The target is a double zinc ribbon domain-containing protein from the Terrabacteria group.

Target sequence: MLKTFLDMLYPVRCPVCGNIVIPKDRNICTQCEDKLQFISEPRCKKCSKPIDDEQKEYCIDCEKREYHYEQGFSVWIYDSAIKKAIMDFKYRHKKEYAKYFTQAVVERYGNKILYLAPDALVPVPLHKSKYRERGYNQAEILARSIGKELNIPVLPDLLVRNKKTLPQKQLSDKERLKNLREAFEINKAYDENKISKLNRLMLVDDIYTTGSTIEACASVLKQKGISCVYFITLCTGKGF

Starting minibinder sequence: MDFREALNDPERYDEALEELLRRFQEAMGEGFEDFLRATGGPSGIPRTPEENRAAAEELDLDDLDEVILFVEDEQ

The two are predicted to dock like this:
């Protein structure tokens, strides 16, 4: 009775089309979900980017670079069907879309995440100046929602981002990678005793692009003695 | 235009950044100002092209990579 009344006032809206979702126990329209490009085989065994050759194990980037994370997973190929929902979630305060995003992560990767048995989920940090303007970190919202569903602890403040990167035109490729690595650090509130209890961590973010941000975070964690770093993101580009 | 290649070339950077912003603004529509505000850009009244460019030059690398991905999926 109270739930039915609140559902009439605050209906679930589809993250793709914005329409009220029917039936009420779904978090996305069936037709809209059918349009989403879920990542499937063949895919990169390291980062999950779709690849175009079933005989390849890794995408071009993962064959050329050595990333410090062990493995990562993404739900969708970033395309026109999902990109507006991601942008609304990230920049337009559509935090309620996390319900569907979490459902999709858990349905696709819940058993895999539990098998990997991370000690905690760690959202990729937002710079403090952006947090003041935006008021939330979408990666933290995702991590808390996934952690609640899978009963996995979340450490939302383990990593911090203290420095802005320099403007693009001032940096070589090596300087860009070094600059990004120096932007992340372990929160000083975590002493050596607290860190020594952490062995397996899963980073959470919304979009995997070149992998530079995930790699910077993984590198910092590995330098502090974390044994395994994994990641989960909502979207990634093609690996070909 | 290969935006990652052009933005790494000092002679092409200024033109590439302006073209990237033009395409992103066109594709985002009314969401463009929300994006700029959320990434630490200036707030308030509508901006000139020069002010939008200045805000875009303050984007960090992962914001810039995201804009490129958004624009390039139109292929």
């Amino acid at each position: 009775m109270l739930k039915t009344f609140l559902d009439m006032l605050y209906p679930v809206r589809c993250p793709v089309c914005g329409n009220i979702v029917i039936p009420k126990d779904r978090n996305i329209c069936t037709q809209c979900e059918d349009k989403l490009q879920f990542i499937s085989e063949p895919r990169c065994k390291k980062c999950s980017k779709p690849i175009d050759d079933e005989q390849k194990e890794y995408c071009i980037d993962c064959e050329k670079r050595e990333y410090h994370y062990e493995q990562g997973f993404s739900v969708w190929i970033y395309d026109s069907a999902i990109k507006k929902a991601i942008m609304d979630f990230k920049y337009r305060h559509k935090k309620e879309y996390a319900k569907y995003f979490t459902q999709a992560v858990v349905e696709r990767y819940g058993n895999k995440i539990l098998y990997l048995a991370p000690d905690a989920l760690v959202p990729v940090p937002l710079h403090k100046s952006k947090y003041r303007e935006r008021g939330y970190n979408q990666a933290e919202i995702l991590a808390r929602s996934i952690g609640k569903e899978l009963n996995i602890p979340v450490l939302p403040d383990l990593l911090v981002r203290n420095k802005k990167t320099l403007p693009q035109k001032q940096l070589s490729d090596k300087e860009r990678l070094k600059n990004l690595r120096e932007a992340f650090e372990i929160n000083k509130a975590y002493d050596e005793n607290k860190i020594s209890k952490l062995n397996r961590l899963m980073l959470v973010d919304d979009i995997y692009t070149t992998g530079s941000t995930i790699e910077a975070c993984a590198s910092v964690l590995k330098q502090k003695g974390i044994s395994c770093v994994y990641f989960i993101t909502l979207c990634t580009g093609k690996g070909f | 235009m290969d935006f990652r290649e052009a933005l790494n070339d000092p002679e092409r950077y200024d033109e590439a950044l302006e073209e990237l912003l033009r395409r992103f603004q066109e594709a985002m529509g009314e969401g463009f100002e929300d994006f700029l505000r959320a990434t630490g850009g200036p707030s308030g009244i509508p901006r000139t092209p020069e002010e939008n460019r200045a805000a875009a030059e303050e984007l960090d690398l992962d914001d810039l990579d995201e804009v490129i991905l958004f624009v390039e999926d139109e292929q």

All structures and outcomes here are model predictions, so experiments could tell a different story.

Problem 1. The starting binder, our initial working design, has no reliable placement on the target, so its residues have no assignable contacts. Is predicted binding impaired by Arg4Lys in its first helix together with Leu64Tyr and Glu74Arg in its fifth?

Solution. Yes, it is impaired, and the changes are dropped. The variant also lacks a reliable placement, which makes the comparison tentative and leaves no contacts to explain it.

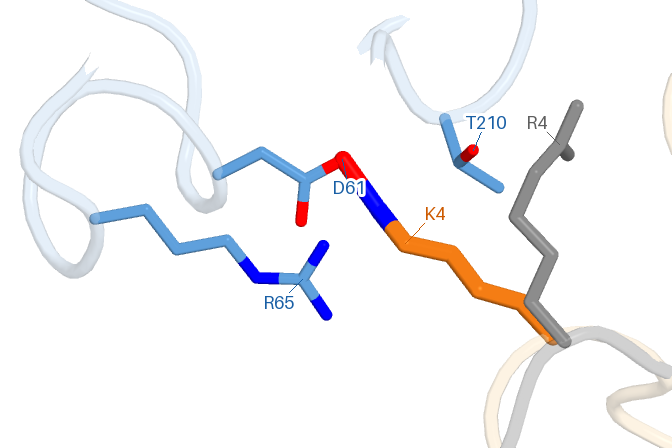
Arg4Lys near target Asp61, Arg65 and Thr210, with the old binder overlaid on the new pose, the old side chain gray, the new one orange and target residues blue. The close-ups each come from a single predicted structure, whose polar contacts are dashed; a bond that most other predictions lack is treated as absent in the text.

Problem 2. Binder Leu61, in the fifth helix, has no established partner. Does Leu61Glu do anything to predicted binding?

Solution. Not really, and leucine stays. Adding a negative charge here is not enough to settle the binder on the target.

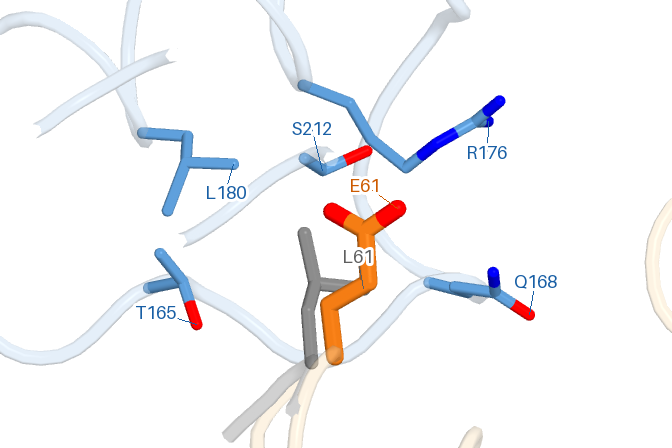
Leu61Glu with target Thr165, Gln168 and Arg176.

Problem 3. What is the expected affinity change when Asn8Phe, Glu57Gln and Leu64Arg alter the binder's first, fourth and fifth helices?

Solution. A decrease, so the trial is discarded. The pose remains uncertain, and no single change can be blamed.

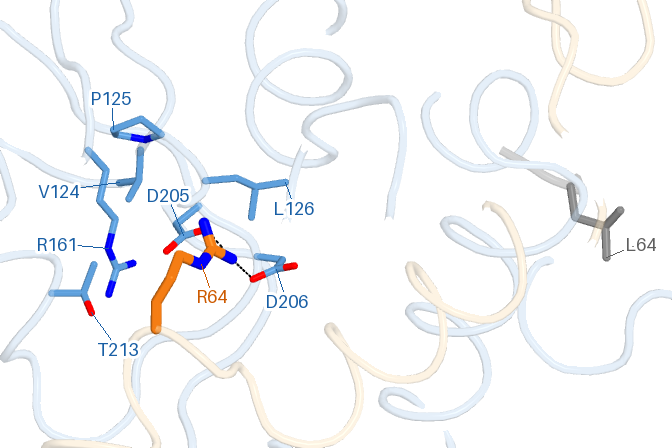
Leu64Arg near target Arg161, Asp205 and Asp206, with the old binder overlaid on the new pose.

Problem 4. Is predicted binding lost with Tyr13Trp, Ala38Ser and Phe70Asp, in the binder's second, third and fifth helices?

Solution. Yes, it declines, and the working design stands. Trading an aromatic ring for a charge may cost hydrophobic packing, but no dependable pose confirms this.

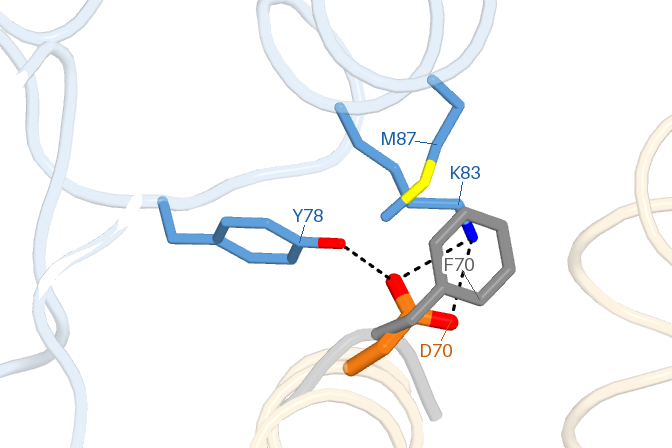
Phe70Asp with target Tyr78, Lys83 and Met87.

Problem 5. State whether Gly31Arg in the binder's third helix, with Asp63Tyr and Leu69Val in the fifth, is predicted to be favourable or unfavourable for binding.

Solution. Unfavourable, and none is kept. Valine suits helices less well than leucine, though the cause is unclear while the binder remains unplaced.

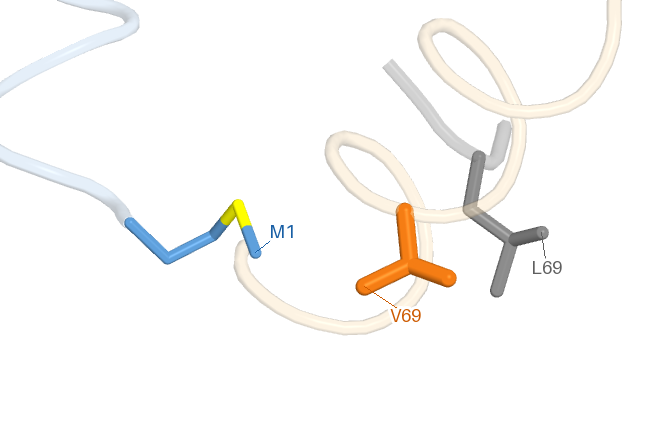
Leu69Val near target Met1, with the old binder overlaid on the new pose.

Problem 6. Is modelled binding impaired by Ala38Leu in the binder's third helix, Asp60Leu in a loop and Leu69Tyr in the fifth helix?

Solution. Yes, and the changes are set aside. These bulkier side chains yield no convincing interface.

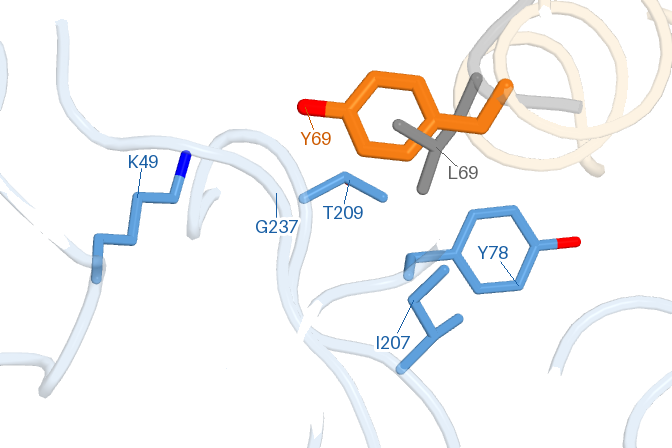
Leu69Tyr with target Tyr78, Ile207 and Thr209.

Problem 7. Do Thr39Asp, Glu57Leu and Leu64Thr, in the binder's third, fourth and fifth helices, do anything to predicted binding?

Solution. Yes, they weaken it and are dropped. Again, there are no trustworthy contacts to say why.

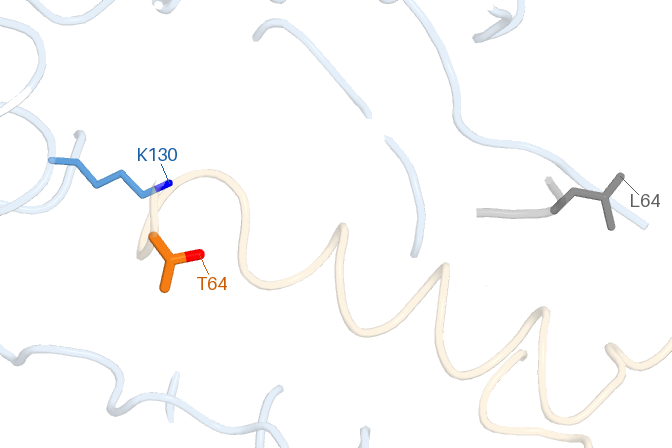
Leu64Thr near target Lys130, with the old binder overlaid on the new pose.

Problem 8. Binder Asp73 lies near the end of the fifth helix. What is the expected affinity change for Asp73Glu?

Solution. None to speak of, so aspartate stays. The longer side chain keeps the same charge, and the pose stays unresolved.

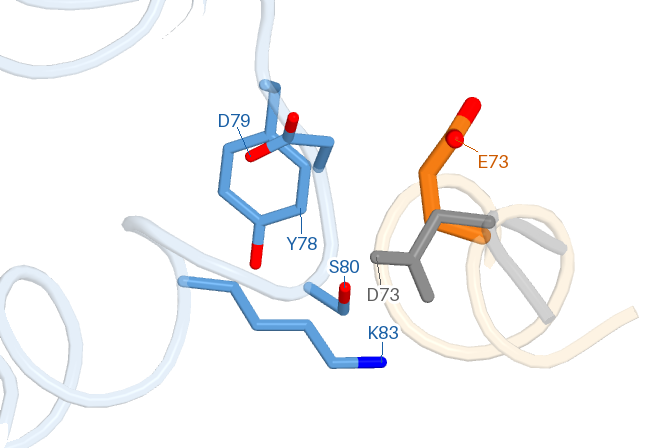
Asp73Glu with target Tyr78, Asp79, Ser80 and Lys83.

Problem 9. Is predicted binding lost with Leu64Met alone, in the binder's fifth helix?

Solution. No, it is about the same, and leucine is retained. One hydrophobic side chain replaces another without defining an interface.

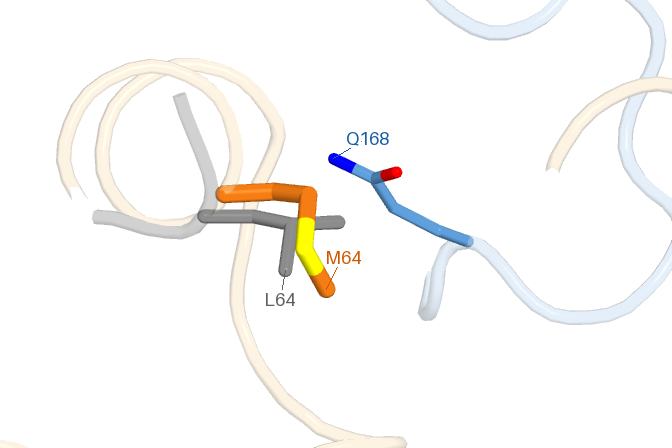
Leu64Met with target Gln168.

Problem 10. State whether Phe35Tyr in the binder's third helix, with Glu66Thr and Leu69Met in the fifth, is expected to be favourable or unfavourable for binding.

Solution. Unfavourable, so the working design is unchanged. The variant finds no secure position, and the individual effects cannot be separated.

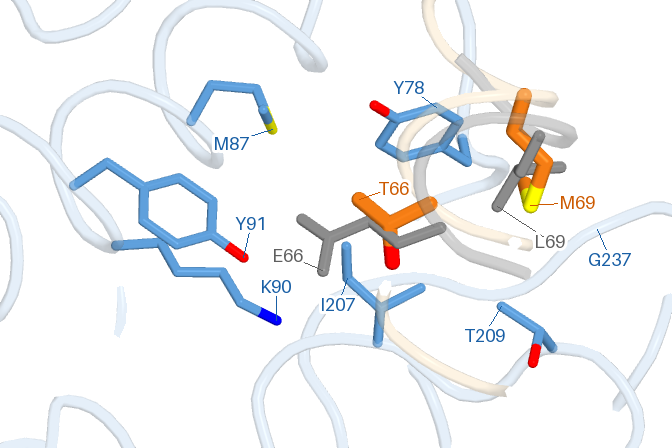
Glu66Thr and Leu69Met with target Tyr78, Lys90, Tyr91 and Thr209.

Problem 11. Binder Glu66 has no assignable partner so far. Is predicted binding impaired by Glu66Gly?

Solution. Yes, and glutamate stays. Glycine removes the charge and may loosen the fifth helix, although the pose is too uncertain to tell.

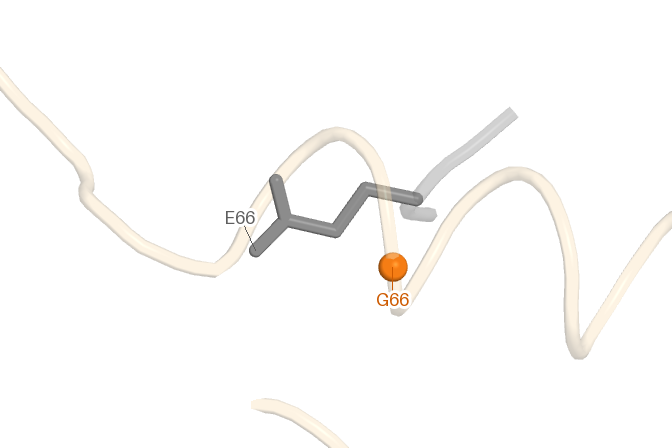
Glu66Gly, with the old binder overlaid on the new pose and no target residue near enough to draw.

Problem 12. At the same binder position, does Glu66Asp do anything to predicted binding?

Solution. Yes, it strengthens it greatly, and the variant becomes the working design. The binder now has a credible pose, with Asp66 packing against target Lys90 and Tyr91, forming a salt bridge to the lysine and a hydrogen bond to the tyrosine. This spot probably needs a negative charge held close to the helix: glutamate reaches one carbon further, while glycine and threonine carry no charge.

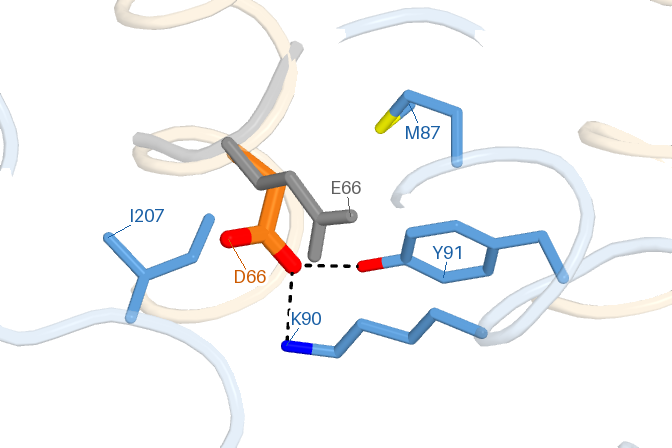
Glu66Asp with target Met87, Lys90, Tyr91 and Ile207.

Problem 13. Binder Asp73 now rests against target Asp79, hydrogen-bonds to the backbone of Ser80 and forms a salt bridge with Lys238. What is the expected affinity change for Asp73Tyr?

Solution. A large decrease, and the change is rejected. The binder no longer holds a reliable pose, perhaps because the ring is too bulky to fit beside this target loop.

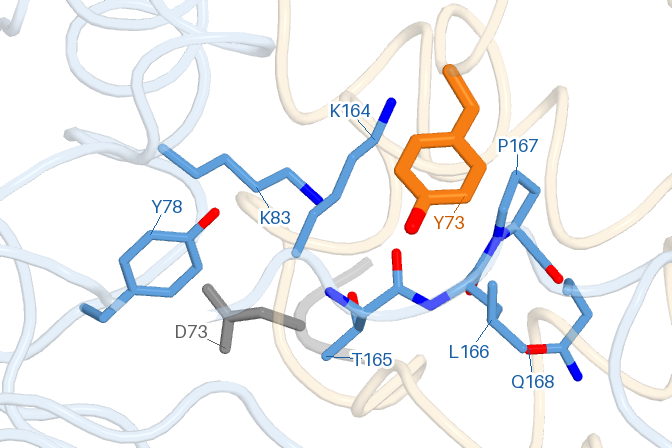
Asp73Tyr near target Tyr78, Lys83 and Lys164 to Gln168, with the variant overlaid on the earlier pose.

Problem 14. Binder Ala6, in the first helix, has no lasting target contact, Phe35 lies against target Met87 and Tyr91, and Asp73 keeps the partners just described. Is predicted binding lost with Ala6Leu, Phe35His and Asp73Gln?

Solution. Yes, it falls sharply, and all are dropped. The pose becomes uncertain again. Polar histidine may suit the hydrophobic patch poorly, or glutamine may be too long, but this trial isolates neither.

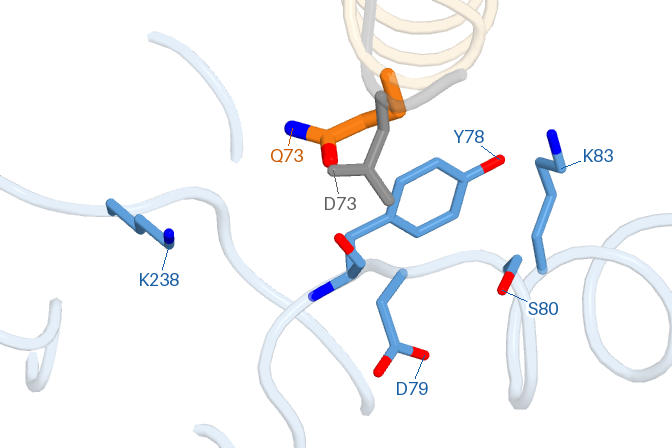
Asp73Gln with target Tyr78, Asp79, Ser80, Lys83 and Lys238.

Problem 15. Binder Asp60 forms a salt bridge with target Lys130, Leu61 only grazes target Thr165, Gln168 and Leu171, and Leu69 sits against target Tyr78 and Ile207. State whether combining Asp60Glu, Leu61Glu and Leu69Met is predicted to be favourable or unfavourable for binding.

Solution. Favourable, and all enter the working design. Glu60 keeps the salt bridge and also reaches target Lys164. Glu61 forms a salt bridge with target Arg176, lies against Leu166 and Pro167, and makes a backbone-to-backbone hydrogen bond with Thr165. Met69 contacts target Tyr78 and Thr209. Elsewhere, binder Asp14 gains a salt bridge to target Lys169, while binder Met28 and Phe70 leave target Lys84.

The glutamates plausibly complement this positively charged region, but no change can take sole credit. Leu61Glu was neutral by itself earlier, so it may depend on Asp66 or on its companions here.

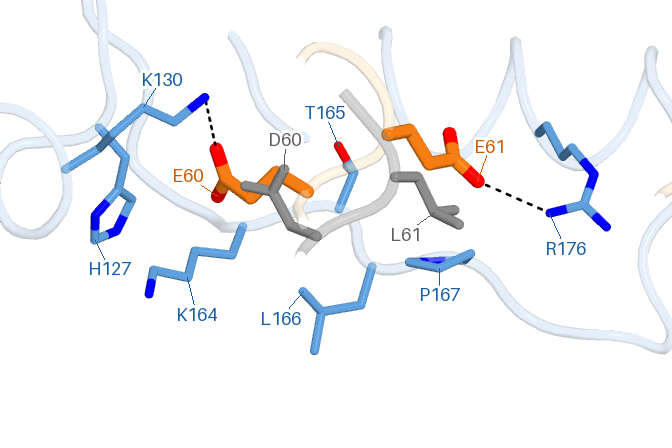
Leu61Glu and Asp60Glu with target Lys130, Lys164, Thr165, Pro167 and Arg176.

Problem 16. Binder Glu74, at the end of the fifth helix, leans on target Lys83 and forms a salt bridge with it. Is predicted binding impaired by Glu74Ala?

Solution. Yes, so glutamate stays. Alanine only brushes the lysine, and the lost charge pair is a likely cause. Other contacts shift too: binder Met28 and Phe70 regain target Lys84, and binder Glu60 trades packing against target Lys130 for Thr165. Binder Tyr13 and Asp14 lose their contacts with target Gln168 and Lys169, respectively.

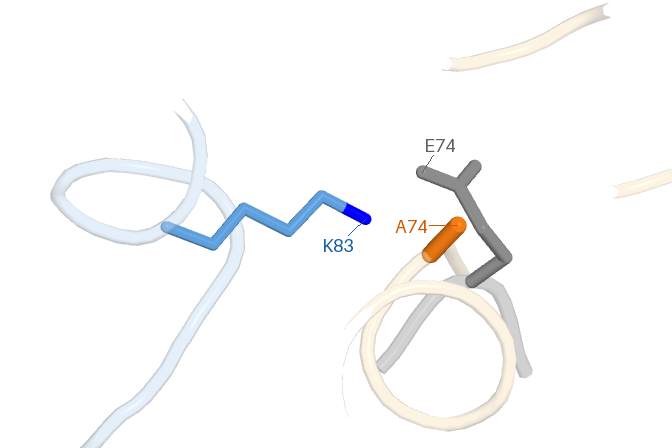
Glu74Ala with target Lys83.

Problem 17. Binder Phe24, in the second helix, presses against target Met87. Does Phe24Met do anything to predicted binding?

Solution. Yes, it weakens it greatly and is discarded. No dependable pose survives. Since both residues are hydrophobic, the ring's shape and rigidity probably matter, either against the target methionine or within the binder's own fold.

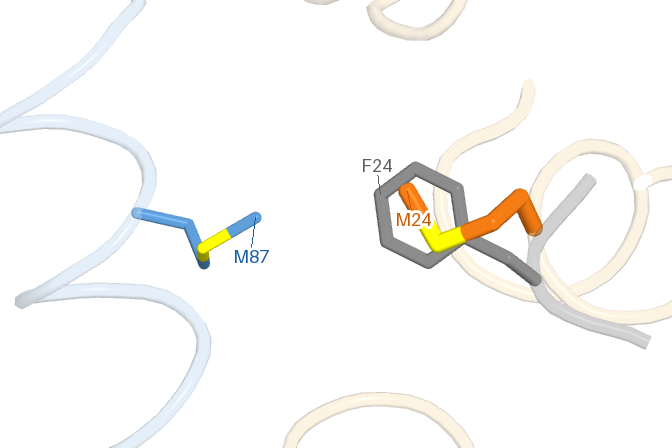
Phe24Met with target Met87.

Problem 18. In the working design, binder Asp73 touches target Asp79, hydrogen-bonds to the Ser80 backbone and forms a salt bridge with Lys83. What is the expected affinity change for Asp73Ala?

Solution. An increase, and the change is kept. Ala73 gives up the polar bonds and nestles against target Tyr78 and Asp79. It may help by removing a negative charge beside Asp79 while taking little room and favouring the helix. Limited room would also fit the results with tyrosine and glutamine, whereas glutamate was tried before there was a pose to disturb.

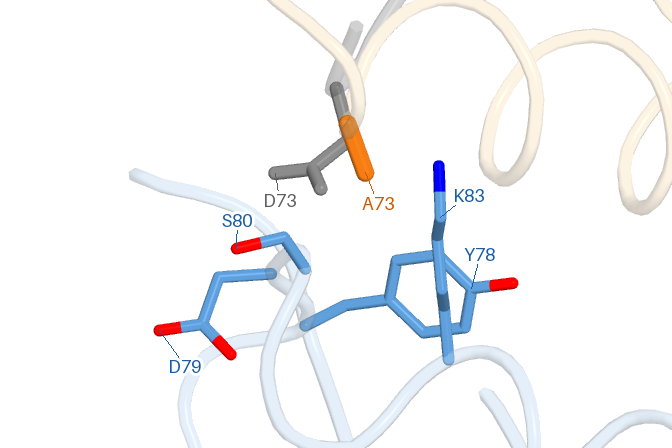
Asp73Ala with target Tyr78, Asp79, Ser80 and Lys83.

The best design overall carries Asp60Glu, Leu61Glu, Glu66Asp, Leu69Met and Asp73Ala. It has a well-defined modelled interface and is predicted to bind far better than the start.

Final sequence: MDFREALNDPERYDEALEELLRRFQEAMGEGFEDFLRATGGPSGIPRTPEENRAAAEELEEDDLDDVIMFVEAEQ

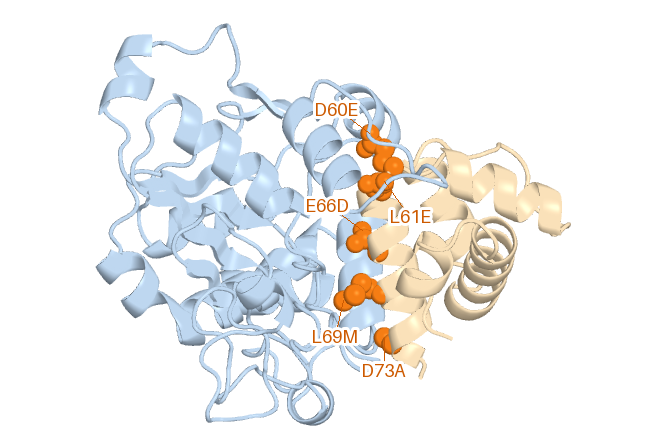
The final complex, with the target pale blue, the binder pale orange and side chains that differ from the start as orange spheres.

The predictions favour an acidic binder surface facing the target's lysines and arginines. The clearest preference is for a short aspartate at binder position 66, meeting target Lys90 and Tyr91. Binder Glu60, Glu61, Asp62 and Asp63 pair with target Lys130, Arg176, Arg161 and Arg134, respectively, while binder Asp14 and Asp34 meet target Lys169 and Arg92. Glutamate is also preferred to alanine at binder position 74, although its salt bridge is not among the final model's contacts.

The modelled interface also relies on hydrophobic packing. Binder Phe24, Met28, Phe35 and Phe70 gather around target Met87, and binder Phe35, Ala38 and Thr39 cover target Tyr91. Beside target Tyr78, the favoured design places a flexible methionine at binder position 69 and a small, uncharged alanine at 73. The predictions argue against bulk at binder position 73, losing the ring at 24, removing the charge at 74, and lengthening or removing the acidic side chain at 66.